# Mutations in a minibinder against phosphohistidine phosphatase

The target is phosphohistidine phosphatase from Alphaproteobacteria.

Target sequence: MKYLYIIRHAKAEKYVNGQEDHDRNLISAGVERANKLSMWLKNVEPNLEKIFVSSSKRTVQTSEVIQKYMNDISIEIKHELYSATKEDLINFLLFIEEDADSIGLVGHEPSLKQLAIYLTGAYSKGLENVLNKHFSTSSVIVLVLNIKRWDQISERIGVVSHYYDSLSL

Starting binder sequence: MKEKVEKYFEKYNFSEKDKKEIREDVEKGLKEGLDAIFETTFNPGYYEVFEDLGVIDIIYASEN

Computed backbone of the complex, before any changes:
């Protein structure tokens, strides 16, 4: 069994002030929601072991918040995740040299949700509509993949087992 | 939506290149869906602009 956590970064500054998109920081409200996301992640089994993170400031800062709550997590920053398409993400997973069973991607929309849609063939009870809705900042989709190696991922191989929406009451 | 996009540019500082690309991508996304404008290299910041404009919610509403 492999477990994939698809994680959207927390809320950042608006892309409007002439600052490079790559360099936008989390805002204070984003950091607070990342704290709540991190507390939720601690309670998911099997626990997340390693995160591959887009190189942008907002994705790195989100991962740093997660690491404060989950000290044993390994983080690897990958610039190729910054502008990754769905196909880029699929290829990334196919070719990782990672033996960990429980990994996360901290990245950007829309490719994260497009990846989740590609991989999902079934849903745990109550999660059937998760992929029909907006995938907000500081949210997570967890997929259970009935595979032994990451190079065995394919369309519809996974089950949505958990979902966290940071904006839900 | 065209009027909302132009008001958004009045509030915020964008290059003329970004304005042109955002106008085109909004129009294409509303007509053809998100896949049509994110199949190639893109700036992830544009998705967040589309969220601010409400374009993402409109597209999801039209697909359901």
């Amino acid at each position: 069994m492999k477990y994939l956590y698809i994680i959207r970064h927390a809320k950042a500054e608006k892309y409007v002030n002439g600052q490079e998109d790559h360099d936008r920081n989390l805002i204070s409200a984003g950091v607070e929601r990342a704290n709540k996301l991190s507390m939720w992640l601690k309670n998911v089994e099997p626990n997340l072991e390693k995160i591959f993170v887009s190189s942008s400031k907002r994705t790195v800062q989100t991962s740093e918040v997660i690491q404060k709550y989950m000290n044993d997590i390994s983080i690897e920053i990958k610039h190729e995740l910054y502008s990754a398409t769905k196909e880029d993400l699929i290829n990334f997973l196919l070719f990782i040299e990672e033996d960990a069973d429980s990994i996360g991607l901290v990245g950007h929309e829309p490719s994260l949700k497009q990846l989740a849609i590609y991989l999902t063939g079934a849903y745990s009870k109550g999660l059937e509509n998760v992929l029909n809705k907006h995938f907000s900042t500081s949210s997570v989709i967890v997929l259970v993949l009935n595979i032994k190696r990451w190079d065995q991922i394919s369309e519809r191989i996974g089950v949505v087992s958990h979902y966290y929406d940071s904006l839900s009451l | 939506m065209k009027e909302k996009v132009e008001k958004y540019f009045e509030k915020y500082n964008f290059s003329e290149k970004d304005k042109k690309e955002i106008r085109e991508d909004v129009e294409k996304g509303l007509k053809e869906g998100l896949d049509a404008i994110f199949e190639t290299t893109f700036n992830p910041g544009y998705y967040e602009v589309f969220e601010d404009l409400g374009v993402i919610d409109i597209i999801y509403a039209s697909e359901n």

All structures and effects on binding are computed predictions, with no experimental measurement behind them.

## T41Q+E63L

In the starting design, which is the first reference, neither loop residue Thr41 nor Glu63 in helix 5 steadily contacts the target. When T41Q+E63L is modeled, the complex is stabilized, and this mutant becomes the reference. Neither new residue makes steady contact either, so the benefit may be indirect. Binder Asn43 now rests against target Asp21 and binder Glu48 hydrogen-bonds to target His9, while binder Tyr60 loses its packing against target Lys113.

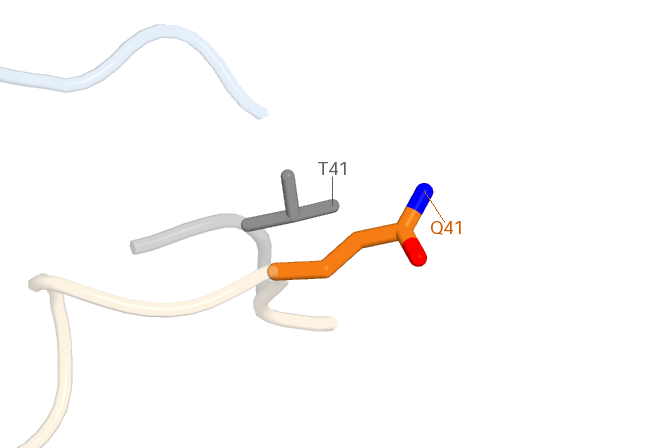
T41Q, with no target residue near enough to draw; close-ups show old side chains in gray, new ones in orange and target residues in blue. The close-ups each come from a single predicted structure, whose polar contacts are dashed; some don't hold up in repeat predictions, and the text doesn't count them.

## Y47L+V49T

In binder helix 4, Tyr47 lies against target Arg8, Glu109 and Pro110, and Val49 against target Tyr15. The mutant's predicted grip is far looser than the reference's. It cannot be placed reliably on the target. Leucine may fail to replace the broad aromatic surface, and threonine makes a nonpolar contact more polar.

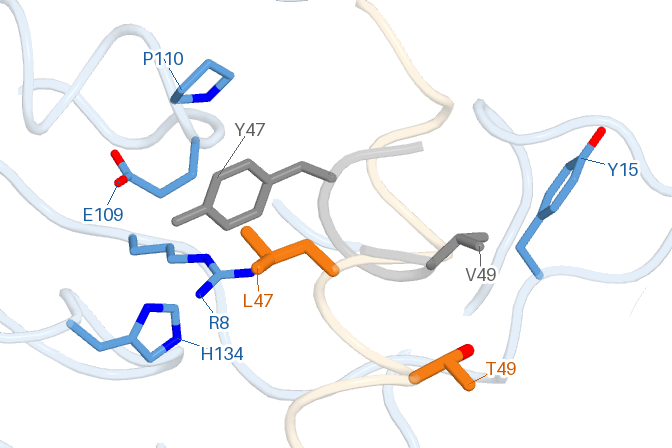
Y47L+V49T with target Arg8, Tyr15, Glu109 and Pro110.

## E51L+Y60F

Binder Glu51 in helix 4 forms a salt bridge with target Arg8 and both touches and hydrogen-bonds to target His134. Binder Tyr60 in helix 5 hydrogen-bonds to target Lys113 and lies along target Asn132, Lys133 and His134. Engineered into the reference, E51L+Y60F greatly loosens predicted binding. No dependable arrangement emerges, plausibly because both mutations remove the oxygens that make the polar contacts.

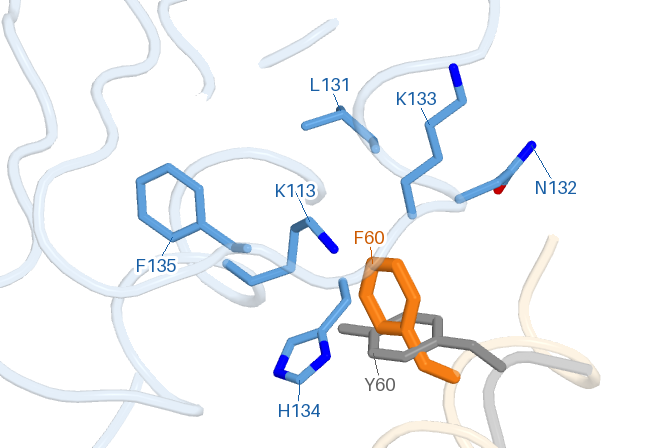
Y60F, overlaid on the reference pose, with target Lys113, Asn132, Lys133 and His134.

## Y46R+E51M

Binder Tyr46 in helix 4 leans on target Tyr15, while Glu51 engages target Arg8 and His134. The predictions suggest that Y46R+E51M may render the binder far less potent at binding. Its new contacts are uncertain. Neutral methionine cannot keep the salt bridge, although the new arginine could also contribute.

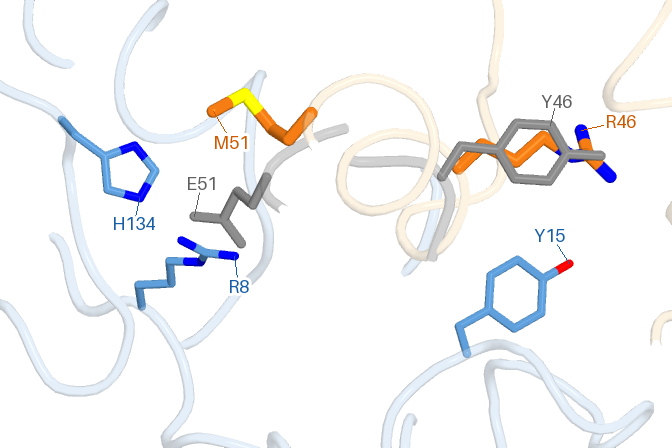
Y46R+E51M with target Arg8, Tyr15 and His134.

## F14S+D18H

Binder loop residue Phe14 sits against target Tyr15, which Asp18 in binder helix 2 only grazes. F14S+D18H is worth a look because it hardly moves predicted binding, and the reference stays. Neither new residue makes steady contact. Binder Asn43 and Val49 also release target Tyr15, and binder Tyr47 leaves target Arg8, suggesting that these particular contacts contribute little.

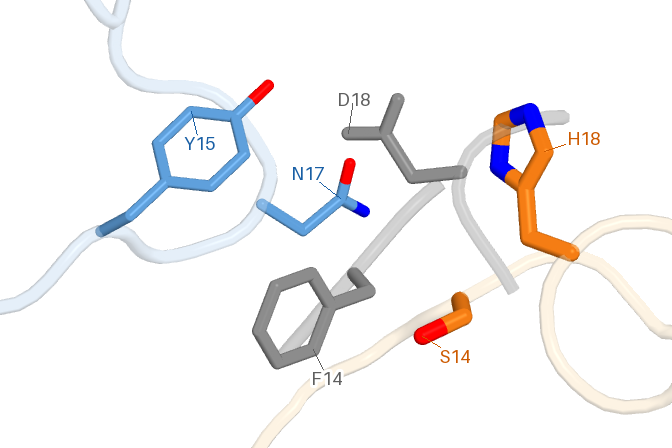
F14S+D18H with target Tyr15 and Asn17.

## V49A+E51R

Binder Val49 touches target Tyr15, and binder Glu51 pairs with target Arg8. When V49A+E51R is modeled, the complex is strongly destabilized. The binder has no well-defined position. Arginine probably turns attraction to target Arg8 into repulsion, while alanine offers less packing surface.

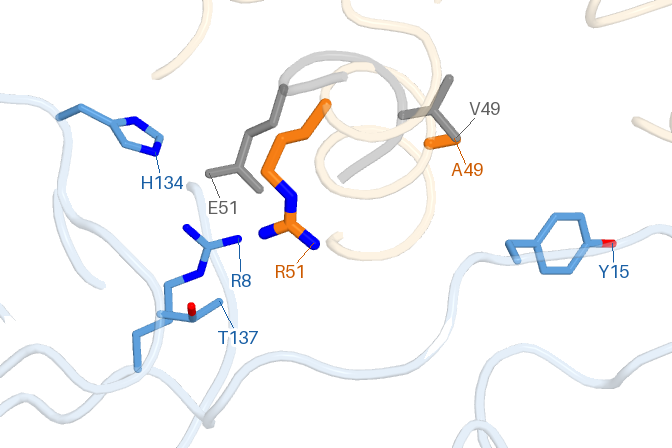
V49A+E51R with target Arg8, Tyr15 and His134.

## G45Y+E48Y

In binder helix 4, the Gly45 backbone hydrogen-bonds to target Asp21. Binder Glu48, though near that like charge, forms salt bridges with target Arg24 and Arg58 and a hydrogen bond with target His9. The mutant's computed grip is much looser than the reference's. Its placement is unresolved. Two bulky rings may crowd this site, and the charge that matches the arginines is gone.

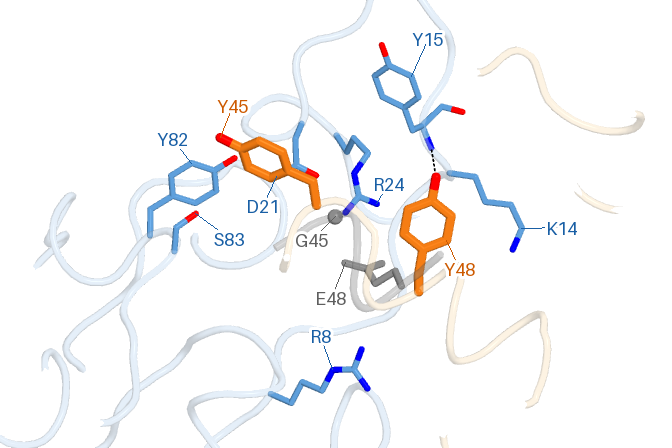
G45Y+E48Y with target Asp21, Arg24, Tyr82 and Ser83.

## G45N+Y47I

Binder Gly45 adjoins target Asp21, and binder Tyr47 covers target Arg8, Glu109 and Pro110. Built into the reference, G45N+Y47I sharply loosens predicted binding. No trustworthy complex results. Asparagine may not fit where glycine does, and branched isoleucine is probably a poor substitute for a flat ring.

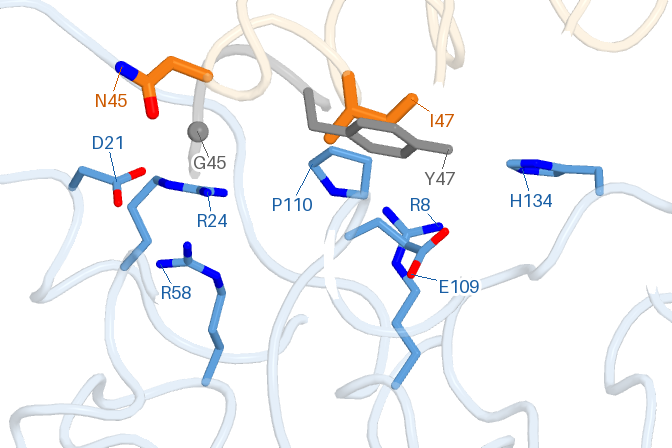
G45N+Y47I with target Arg8, Asp21, Glu109 and Pro110.

## D35K+E48R

Binder Asp35 in helix 3 hydrogen-bonds to target Gln114, while binder Glu48 holds target His9, Arg24 and Arg58. D35K+E48R is expected to render the binder far less potent at binding than the reference. The bound geometry is unclear. Both mutations reverse a charge, and placing arginine beside the target's arginines seems especially costly.

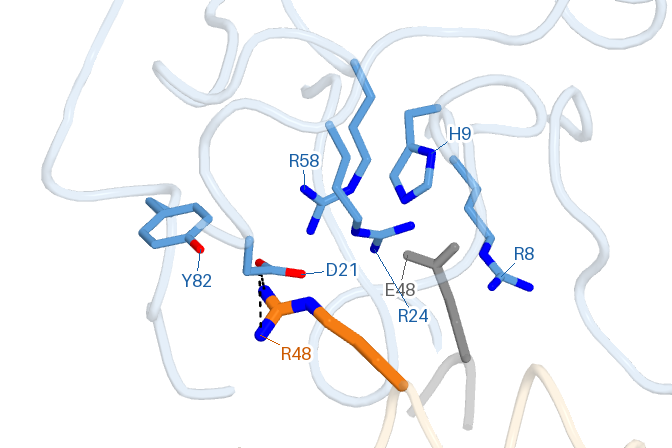
E48R with target His9, Asp21, Arg24 and Arg58.

## G29L+F38N

Binder Gly29 in helix 2 has no lasting target contact, and Phe38 in binder helix 3 rests on target Pro110. G29L+F38N merits attention because it greatly improves predicted binding, and it becomes the reference. Binder Asn38 meets target Ile117, and the backbone of binder Ile37 gains a hydrogen bond to target Gln114. Binder Asn43 releases target Tyr15 and Asp21, and binder Pro44 leaves target Tyr82.

The smaller residue at position 38 may let helix 3 settle differently against the target. Binder Leu29 makes no steady target contact but could stabilize helix 2, since leucine favors helices more than glycine does. The two effects cannot be separated.

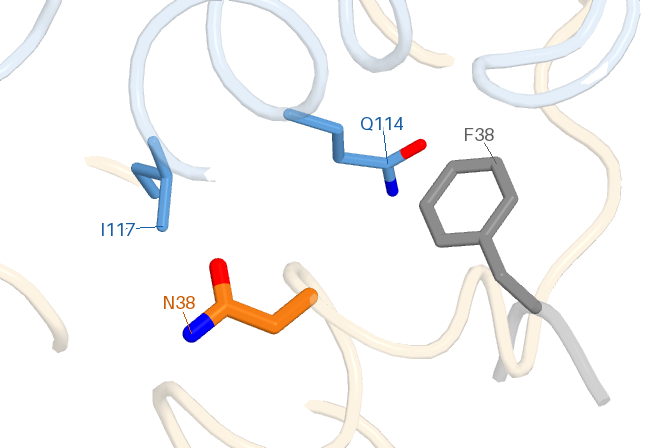
F38N, with the old binder overlaid on the new pose, beside target Gln114 and Ile117.

## Y46P+F50Y

In binder helix 4, Tyr46 touches target Tyr15, whereas Phe50 has no steady target partner. When Y46P+F50Y is modeled, the complex is stabilized, and both mutations join the reference. Binder Pro46 keeps the contact with target Tyr15, binder Tyr50 still has none, and binder Pro44 gains packing against target Ser83. Proline near the start of the helix may help fix its shape, although the added hydroxyl at position 50 could also matter.

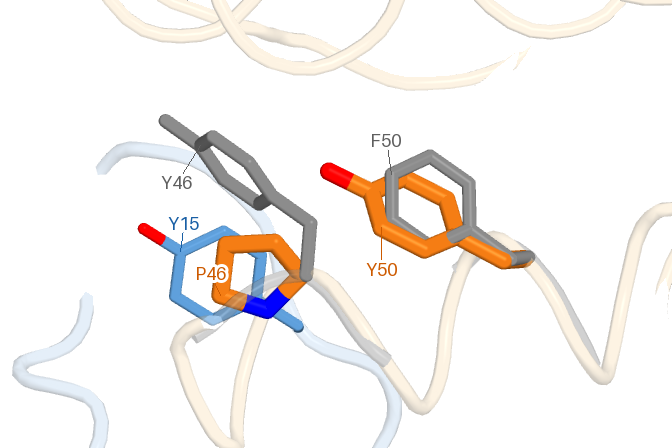
Y46P+F50Y with target Tyr15.

## N43L+I56R

Binder loop residue Asn43 now lacks steady target contact, and Ile56 in binder helix 5 presses against target His134. The mutant's predicted grip is far looser than the reference's. Its contacts cannot be assigned. The new arginine may be repelled by nearby target Arg8, and leucine may disturb the loop leading into helix 4.

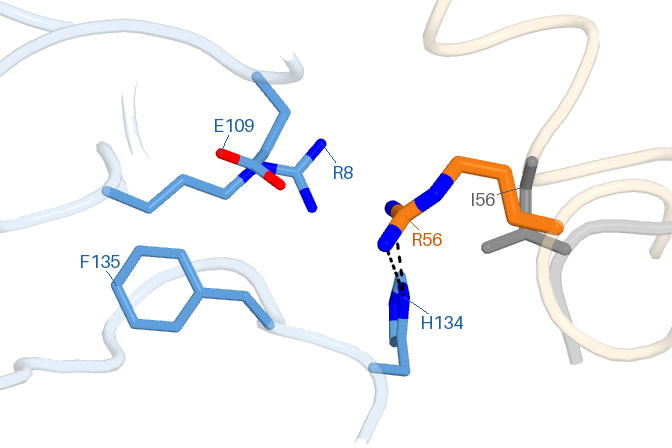
I56R with target Arg8, Glu109, His134 and Phe135.

## F14Y+D52E

Binder Phe14 lies against target Tyr15 and Val16, and Asp52 in binder helix 4 forms a salt bridge with target Lys14. Engineered into the reference, F14Y+D52E roughly preserves predicted binding and is not carried forward. Both conservative replacements keep these contacts, and binder Tyr14 adds a hydrogen bond to the backbone of target Tyr15. That gain may be offset as binder Asn13 and Asn38 lose packing against target Asn17 and Ile117, respectively.

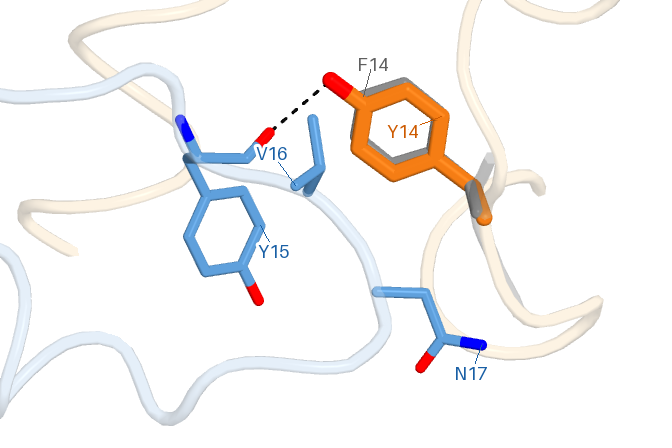
F14Y with target Tyr15, Val16 and Asn17.

## Q41S+E51K

Binder Gln41 now touches target Thr85, while Glu51 still holds target Arg8 and His134. By prediction, Q41S+E51K may leave the binder much less potent at binding. No clear binding mode appears. Lysine probably repels target Arg8, and serine may be too short to reach target Thr85.

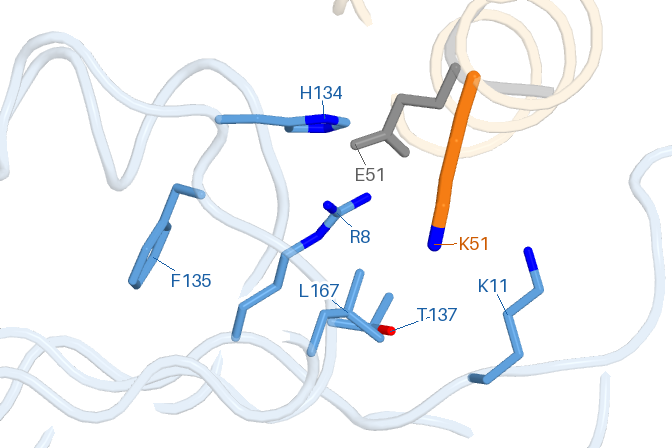
E51K, overlaid on the reference pose, with target Arg8, Lys11 and His134.

## E51R+L63Y

Binder Glu51 pairs with target Arg8, and binder Leu63 now contacts target Asn132. E51R+L63Y is of interest because it severely impairs predicted binding. The binder's orientation is uncertain. As with V49A+E51R, charge reversal is the likely cause, though a cost from the bulkier tyrosine cannot be excluded.

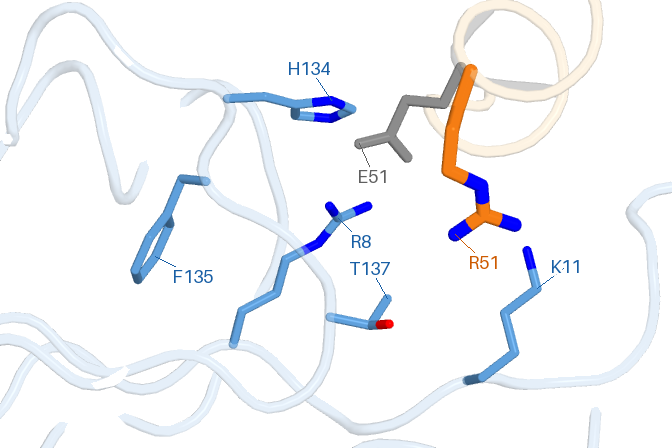
E51R, overlaid on the reference pose, with target Arg8, Lys11 and His134.

## F42Y+Y47D

Binder loop residue Phe42 rests on target Pro110, and binder Tyr47 on target Glu109 and Pro110. When F42Y+Y47D is modeled, the complex is greatly destabilized. No reliable contacts can be identified. Aspartate probably sacrifices ring packing while bringing a like charge near target Glu109; the effect of the hydroxyl at position 42 is unknown.

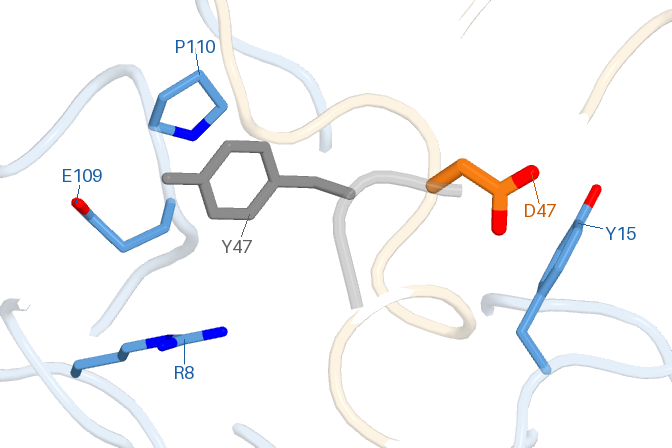
Y47D, overlaid on the reference pose, with target Arg8, Tyr15, Glu109 and Pro110.

## G29L+F38N+T41Q+Y46P+F50Y+E63L

The best design overall carries these six mutations and is predicted to bind far better than the starting design, with a confidently modeled interface.

Final binder sequence: MKEKVEKYFEKYNFSEKDKKEIREDVEKLLKEGLDAINETQFNPGPYEVYEDLGVIDIIYASLN

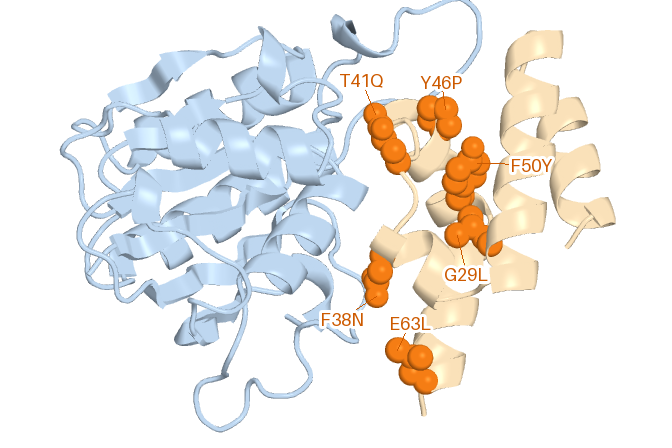
The final complex, with the target pale blue, the binder pale orange and side chains that differ from the start as orange spheres.

The predictions favor an interface centered on binder helix 4. It carries acidic side chains at position 48, facing target His9, Arg24 and Arg58, and at position 51, facing target Arg8 and His134. An aromatic ring at binder position 47 covers target Glu109 and Pro110. Binder Gly45, nonpolar Ile56 and hydrogen-bonding Tyr60 also appear worth keeping, although every mutant changes two positions, so individual roles are inferred.

Around this core, the predictions favor binder Asn38 with Leu29, Pro46 with Tyr50, and Gln41 with Leu63. Binder position 14 tolerates serine or tyrosine, and position 52 accepts either acid. The predictions disfavor neutral or positive residues at binder positions 48 and 51, loss of the ring at 47, added bulk at 45 and positive charge near target Arg8.